# Side-chain swaps in a nanobody designed against a YmaF family protein

A lone aspartate stood out at the binding site of this YmaF family protein from Eubacteriales, the only acidic residue on a surface built largely of strands.

Target sequence: MENKLHSHSFAGKTSNTEDHIHQYSGKTDETSDQIGHIHYIEGSTTLEEGHVHYYRIATSPAIYVNGGHYHVYMGNANFAKNHVQILAGDTSFYKKN

Starting nanobody: QVQLVESGGGSVQPGESLRLSCQASGRGPSIQLWAWYRQAPGKQRELVARIALLGRARYGDSAWGRFTISRDNTRNTVYLQMTSLNVEDTAVYYCNGIVFLNPETGEIVQYWGRGTQVTVSS

Co-folded model of the target and the binder:
């Protein structure tokens, strides 16, 4: 038996802070599909109001449904332009086999 | 402790609509992600729809194009609007709520309602 590495896609809009939002998207890091595994979402937001935010946020452990799973996340992007913004969402579903 | 209570189930004819509701009550943090699951007799529980805190919704294959999930954060309530129901939609529908215990580590807890019956028959 071999543990395959996998990743999830993610995308969303940040909280509305200082009367603007950023968008974000990407793929998580790769890890094996062991019970209780987590991923990180990591990257930068779109450029809005002259700045971006960088983020690295841990997901929840895998939430299993019908032989596949997804993750949820909530966290702050870095402080920039005198504010922070929140990323809160979920990842794409990964179906084993 | 958070308690989830579903309502709005019932018996309808094919082609009709139903709106399910689920409300969180009790002491605890707000629900970060809501989901609806269903389980028909002899089948495994399946994810119907989920909606994240900031409003992004995702749907399972069974709900494609016919169901809409929404949330009202001021009432701690999630809804499932079901249209164009058919006999294969007959199931017990469960709401599920996810709360972060520690967002920095990703640790969560899940809450489940006891379910509401939806029956579609001619």
């Amino acid at each position: 038996m071999e543990n395959k590495l996998h990743s999830h896609s993610f995308a969303g809009k940040t909280s509305n802070t200082e009367d603007h939002i950023h968008q974000y998207s990407g793929k998580t890091d790769e890890t094996s599909d062991q019970i209780g595994h987590i991923h990180y979402i990591e990257g930068s937001t779109t450029l809005e109001e002259g700045h971006v935010h960088y983020y690295r946020i841990a997901t929840s452990p895998a939430i299993y449904v019908n032989g596949g799973h997804y993750h949820v996340y909530m966290g702050n992007a870095n402080f920039a332009k005198n504010h922070v913004q929140i990323l809160a969402g979920d990842t794409s579903f990964y179906k084993k086999n | 402790q958070v308690q989830l209570v579903e309502s709005g189930g019932g018996s309808v004819q094919p082609g009709e609509s139903l709106r399910l509701s689920c409300q969180a009550s009790g002491r605890g943090p707000s629900i970060q992600l809501w989901a609806w699951y269903r389980q028909a007799p002899g089948k495994q529980r399946e994810l119907v729809a989920r909606i994240a805190l900031l409003g992004r919704a995702r749907y399972g294959d069974s709900a494609w194009g016919r169901f809409t999930i929404s949330r009202d954060n001021t009432r701690n309530t999630v809804y499932l609007q079901m249209t164009s129901l058919n006999v294969e939609d007959t199931a017990v529908y469960y709401c599920n709520g996810i709360v972060f215990l520690n967002p920095e580590t990703g640790e969560i807890v899940q809450y489940w309602g006891r379910g509401t019956q939806v029956t579609v028959s001619s």

All structures and binding changes came from computation, and none was checked by experiment. Numbering ran sequentially along each chain, without an antibody scheme.

Initially, the nanobody's CDR2 met that aspartate, D90, and the target's A11, T14 and A88, while CDR3 covered the target's I63, V72 and M74. Each round altered the best design so far, called the parent.

## Round 1: R50I+L53I+F100Y

R50I+L53I+F100Y was predicted to impair binding severely, and no reliable pose emerged. In the parent, R50 formed a salt bridge with the target's D90, L53 rested on A88, and F100 covered V72, Y73 and M74. Losing the salt bridge was a plausible cause, although the swaps were not separated.

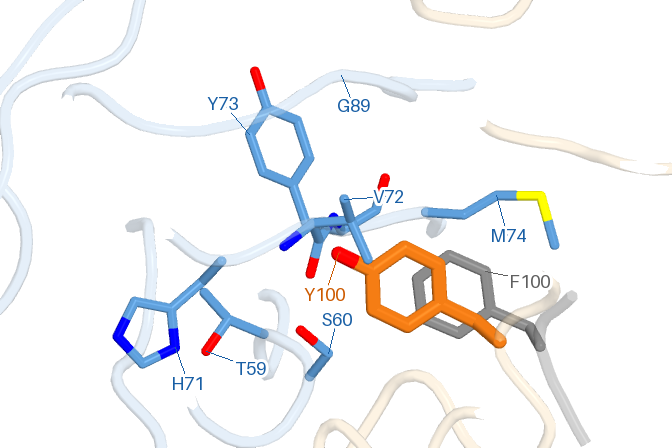
F100Y overlaid on the parent's pose near target V72, Y73 and M74, with the old side chain gray, the new one orange and target residues blue. Here and below, any dashes link polar atoms that lie close in one sampled model; some don't hold up in repeat predictions, and the text doesn't count them.

## Round 2: I98V

I98V left predicted binding about the same, and the parent stayed. In CDR3, isoleucine packed against the target's I63 and V72, which the shorter valine only grazed. A new contact between framework L47 and the target's V65 may have compensated.

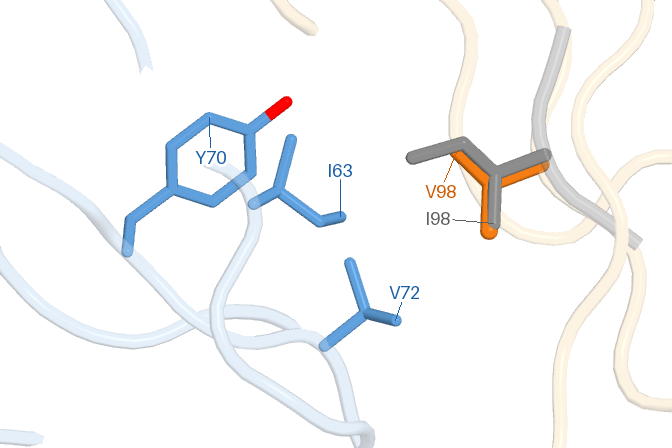
I98V beside target I63, Y70 and V72.

## Round 3: I98M+P103V+E104A

Together, I98M+P103V+E104A were predicted to impair binding. These CDR3 positions kept their target partners: I63 and V72 for M98, M74 for V103 and, marginally, A58 for A104. Elsewhere, framework L47 gained contacts, but the nanobody's L33, A52 and R58 lost some with the target's G89 and D90, suggesting a less favorable seating.

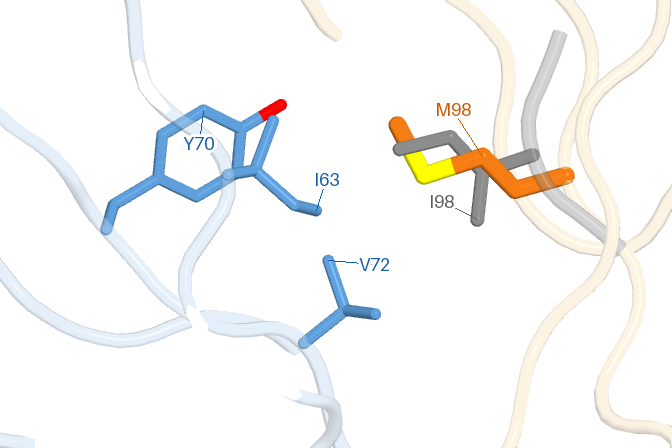
I98M beside target I63, Y70 and V72.

## Round 4: G106T

G106T was predicted to improve binding and became the parent. Glycine in CDR3 had skimmed the target's T59, S60 and P61, and threonine extended this light contact to I38 and A58. The nanobody's F100 gained packing on S60 and its Q44 a hydrogen bond to N66, while P103 left M74. The branched threonine may have steadied the loop.

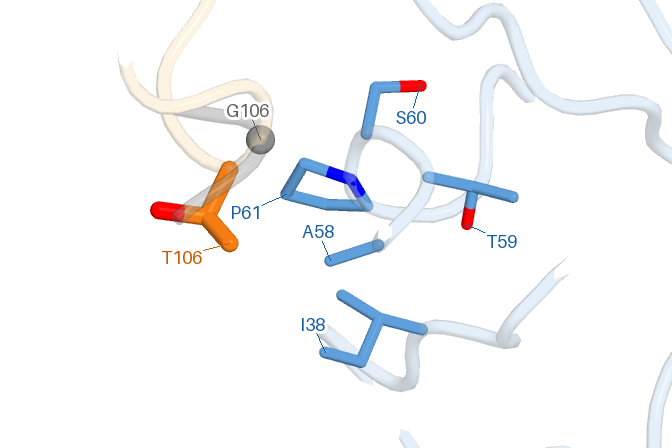
G106T near target I38, A58, T59, S60 and P61.

## Round 5: T106W

A large impairment of binding was predicted for T106W, which yielded no dependable pose. Threonine had sat at the edge of the target's A58 to P61 stretch, where the much larger indole probably could not fit.

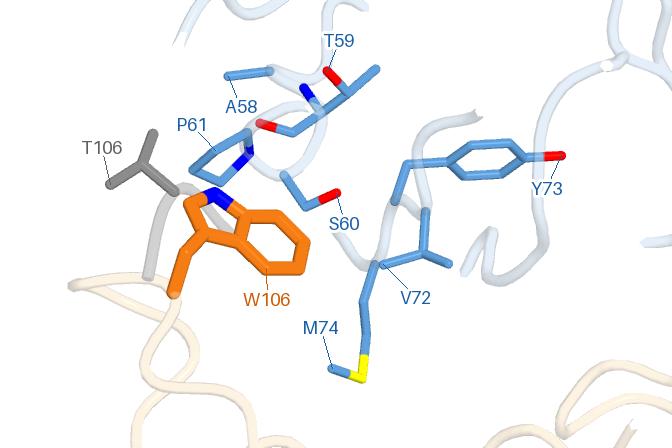
T106W near target A58, T59, S60 and P61.

## Round 6: R50H

R50H was predicted to impair binding sharply, leaving the pose uncertain. In CDR2, arginine had packed on the target's Y70, paired with D90 and hydrogen-bonded to the T91 backbone. Histidine, shorter and mostly uncharged, probably could not sustain that salt bridge.

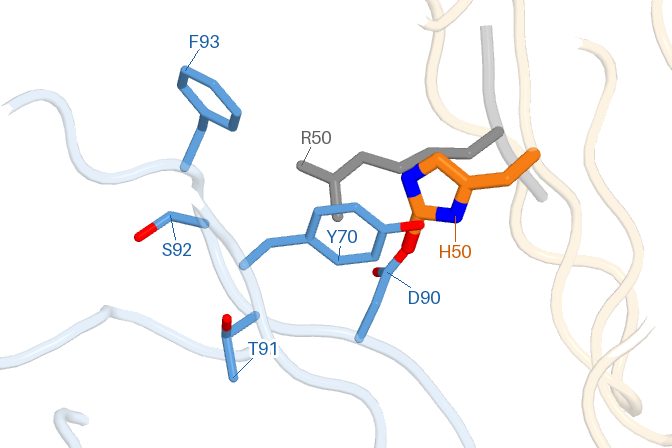
R50H near target Y70, D90 and T91.

## Round 7: L33F

Binding was predicted to improve with L33F, which was carried forward. Leucine in CDR1 had contacted the target's Y70, V72 and D90, whereas phenylalanine lay across V72, A88 and G89. A flat ring likely suited the shallow surface left by alanine and glycine.

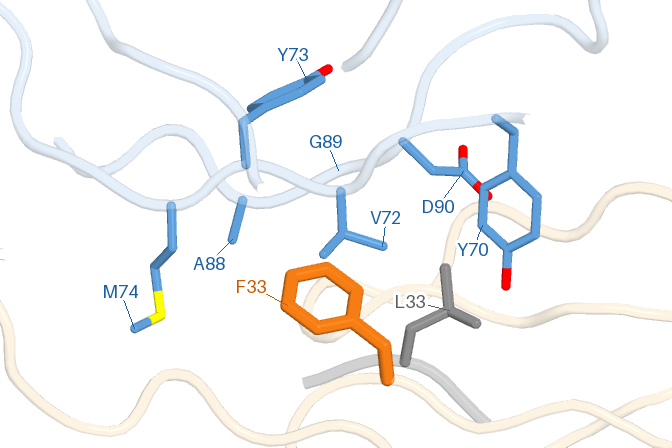
L33F near target V72, A88, G89 and D90.

## Round 8: R56T

R56T made little predicted difference to binding and was not kept. The CDR2 arginine had leaned on the target's A11 without a salt bridge, and threonine just brushed A11 and G12. The charge here seemed dispensable.

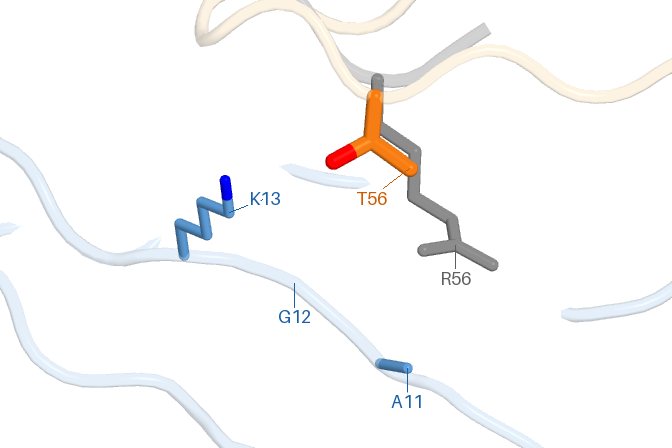
R56T beside target A11, G12 and K13.

## Round 9: A52L+L54Q+R56F

A52L+L54Q+R56F was predicted to impair binding greatly. L52 reached beyond the target's G89 to D90, Q54 kept S15 but lost T14 and A88, and F56 moved from A11 to K13. Despite new contacts elsewhere, the nanobody's R50 and R58 lost their hydrogen bonds to the T91 and D90 backbone. Added bulk at position 52 may have displaced them.

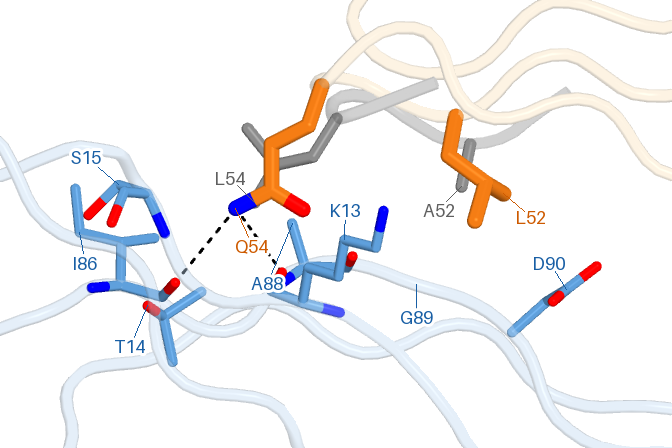
L54Q and A52L near target T14, S15, A88, G89 and D90.

## Round 10: F33Y+L54F+T106D

For F33Y+L54F+T106D, binding was predicted to be heavily impaired, with no credible pose. In the parent, F33 covered the target's V72, A88 and G89, L54 met T14, S15 and A88, and T106 touched I38 and T59. Burying a hydroxyl at position 33 or a charge at 106 could have been costly, but neither was isolated.

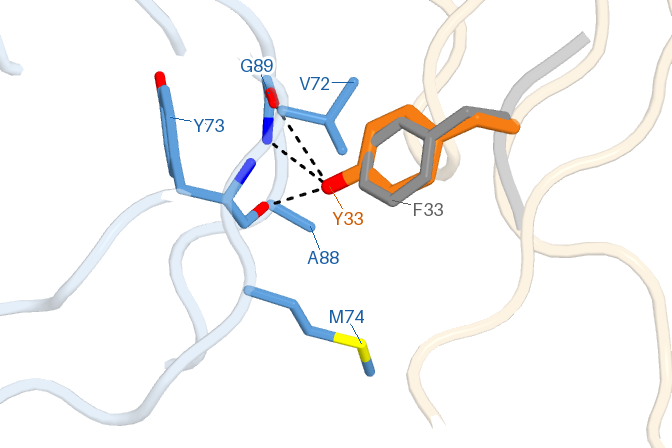
F33Y near target V72, A88 and G89.

## Round 11: R50K+L54D+R56I

Predicted binding held roughly steady with R50K+L54D+R56I, so the parent remained. K50 preserved the packing on the target's Y70 and the D90 salt bridge, though not the T91 hydrogen bond. D54 traded its packing for a backbone hydrogen bond with A88, and I56 shifted from A11 to G12. A long cationic side chain at position 50 appeared sufficient in this combination.

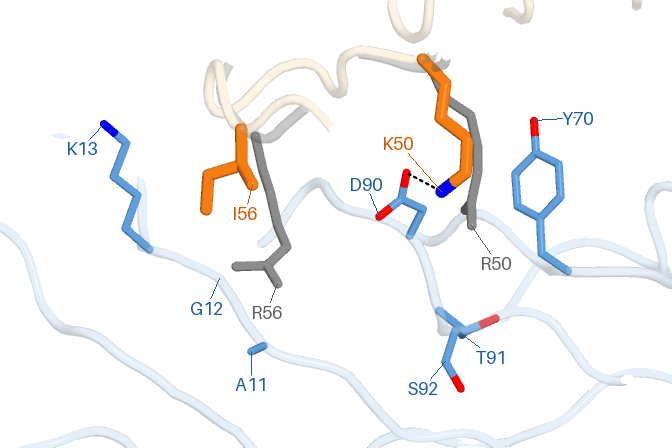
R50K and R56I near target A11, G12, Y70 and D90.

## Round 12: P103R

P103R was essentially neutral for predicted binding and was set aside. Neither proline nor arginine made lasting contact with the target, which probably explained the tolerance at this CDR3 position.

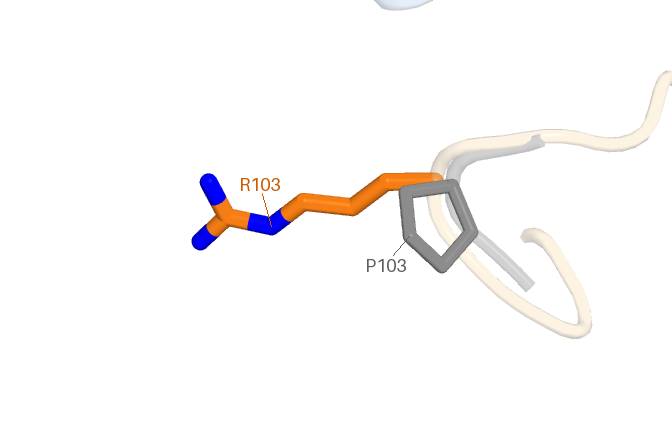
P103R, with no target residue near enough to be drawn.

## Round 13: F33L+L53R+R58K

No clear change in binding was predicted for F33L+L53R+R58K, and the parent was retained. L33 returned to the target's Y70, V72 and D90, and R53 packed on A88 as leucine had. K58 kept the D90 salt bridge but not the backbone hydrogen bond. New contacts, including the nanobody's A52 with D90, may have offset the missing ring.

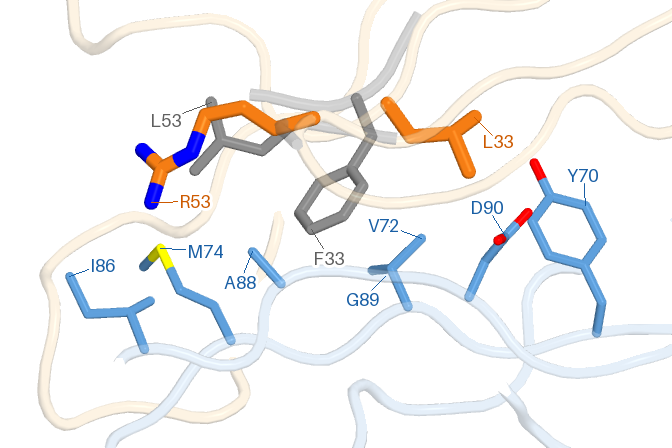
F33L and L53R near target Y70, V72, A88 and D90.

## Round 14: Q110M

Q110M scarcely altered predicted binding and was dropped. Both side chains only skirted the target's I63, so extra hydrophobicity at this end of CDR3 apparently had little to act on.

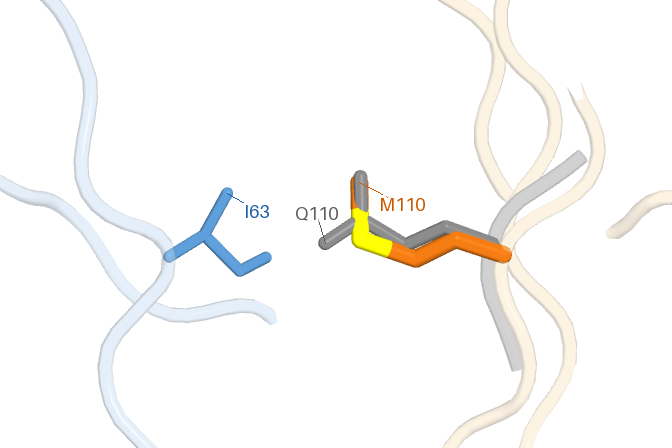
Q110M beside target I63.

## Round 15: L54Y+R56T+P103R

L54Y+R56T+P103R was predicted to improve binding, and all three swaps entered the parent. Y54 kept leucine's contacts with the target's T14, S15 and A88, reached I86, and hydrogen-bonded to K13 through its backbone. T56 settled on G12 instead of A11, while R103 stayed clear of the target. Since R56T and P103R had each been neutral, the broader tyrosine was the likeliest contributor, though it was never tried alone.

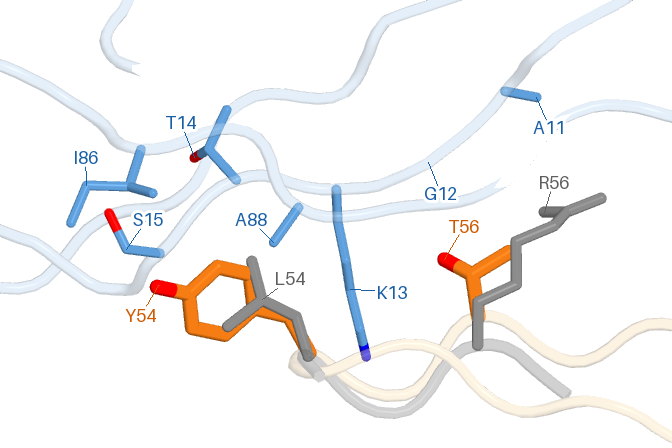
L54Y and R56T near target G12, K13, T14, S15, I86 and A88.

## Round 16: F100Q

F100Q was predicted to impair binding. The CDR3 ring had covered the target's S60, V72, Y73 and M74, whereas glutamine offered only a hydrogen bond to the M74 backbone. That bond and new packing by the nanobody's R103 and T106 apparently could not replace the nonpolar contact.

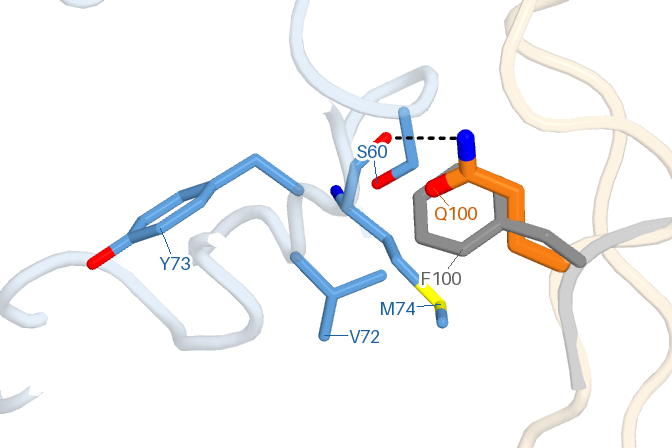
F100Q near target S60, V72, Y73 and M74.

## Round 17: A52Y+L53F+T56L

With A52Y+L53F+T56L, a steep impairment of binding was predicted. Y52 added packing on the target's A88 and hydrogen bonds to D90, F53 spread to M74 and I86, and L56 let go of G12. However, the nanobody's R50 lost its hydrogen bond to T91, and Y54 its bond to K13. As in round 9, enlarging position 52 accompanied a disturbed CDR2, suggesting crowding despite the added contacts.

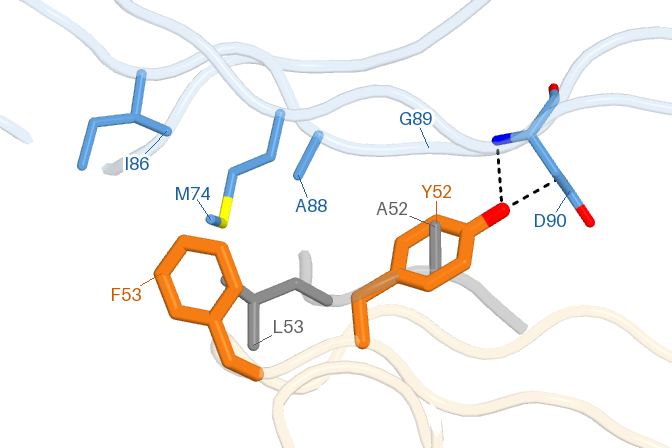
A52Y and L53F near target M74, I86, A88, G89 and D90.

## Round 18: F33L

On its own, F33L was predicted to impair binding. Leucine kept the target's V72 and touched D90 but gave up A88 and G89, and the nanobody's A52 also lost G89. This agreed with round 7 and suggested that the accompanying swaps had masked the cost in round 13.

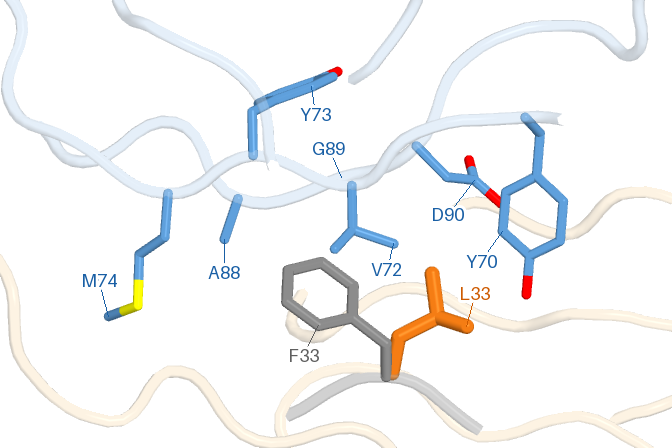
F33L near target V72, A88, G89 and D90.

## The best design

The round 15 design, carrying L33F+L54Y+R56T+P103R+G106T, was the best overall. It was predicted to bind far better than the start, with a confidently modelled interface.

Final nanobody: QVQLVESGGGSVQPGESLRLSCQASGRGPSIQFWAWYRQAPGKQRELVARIALYGTARYGDSAWGRFTISRDNTRNTVYLQMTSLNVEDTAVYYCNGIVFLNRETTEIVQYWGRGTQVTVSS

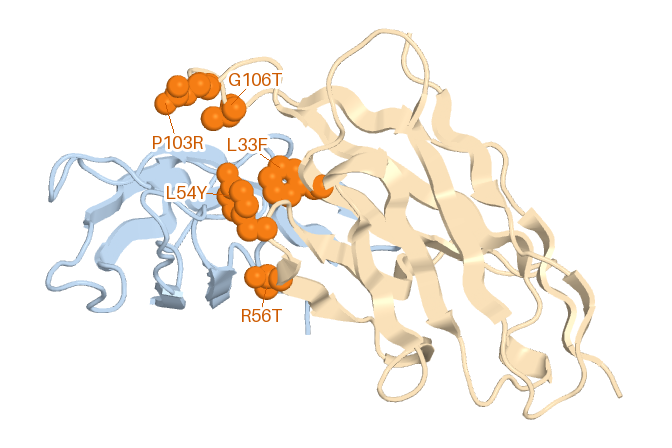
The final complex, with the target pale blue, the nanobody pale orange and side chains that differ from the start as orange spheres.

## What the target wants from a binder

The predictions favored long, positively charged side chains at binder positions 50 and 58, paired with the target's D90. Arginine served at both, and lysine was tolerated in combinations. Around the target's V72, they favored phenylalanine at 33, reaching A88 and G89, and at 100, reaching Y73 and M74. Tyrosine at 54 probably helped by spanning T14, S15, I86 and A88, and a compact threonine suited 106 beside T59. Positions 56, 103 and 110 were permissive.

The predictions disfavored histidine at 50, glutamine at 100 and tryptophan at 106. They also argued against enlarging alanine 52 over the target's G89, although that evidence came only from combined swaps.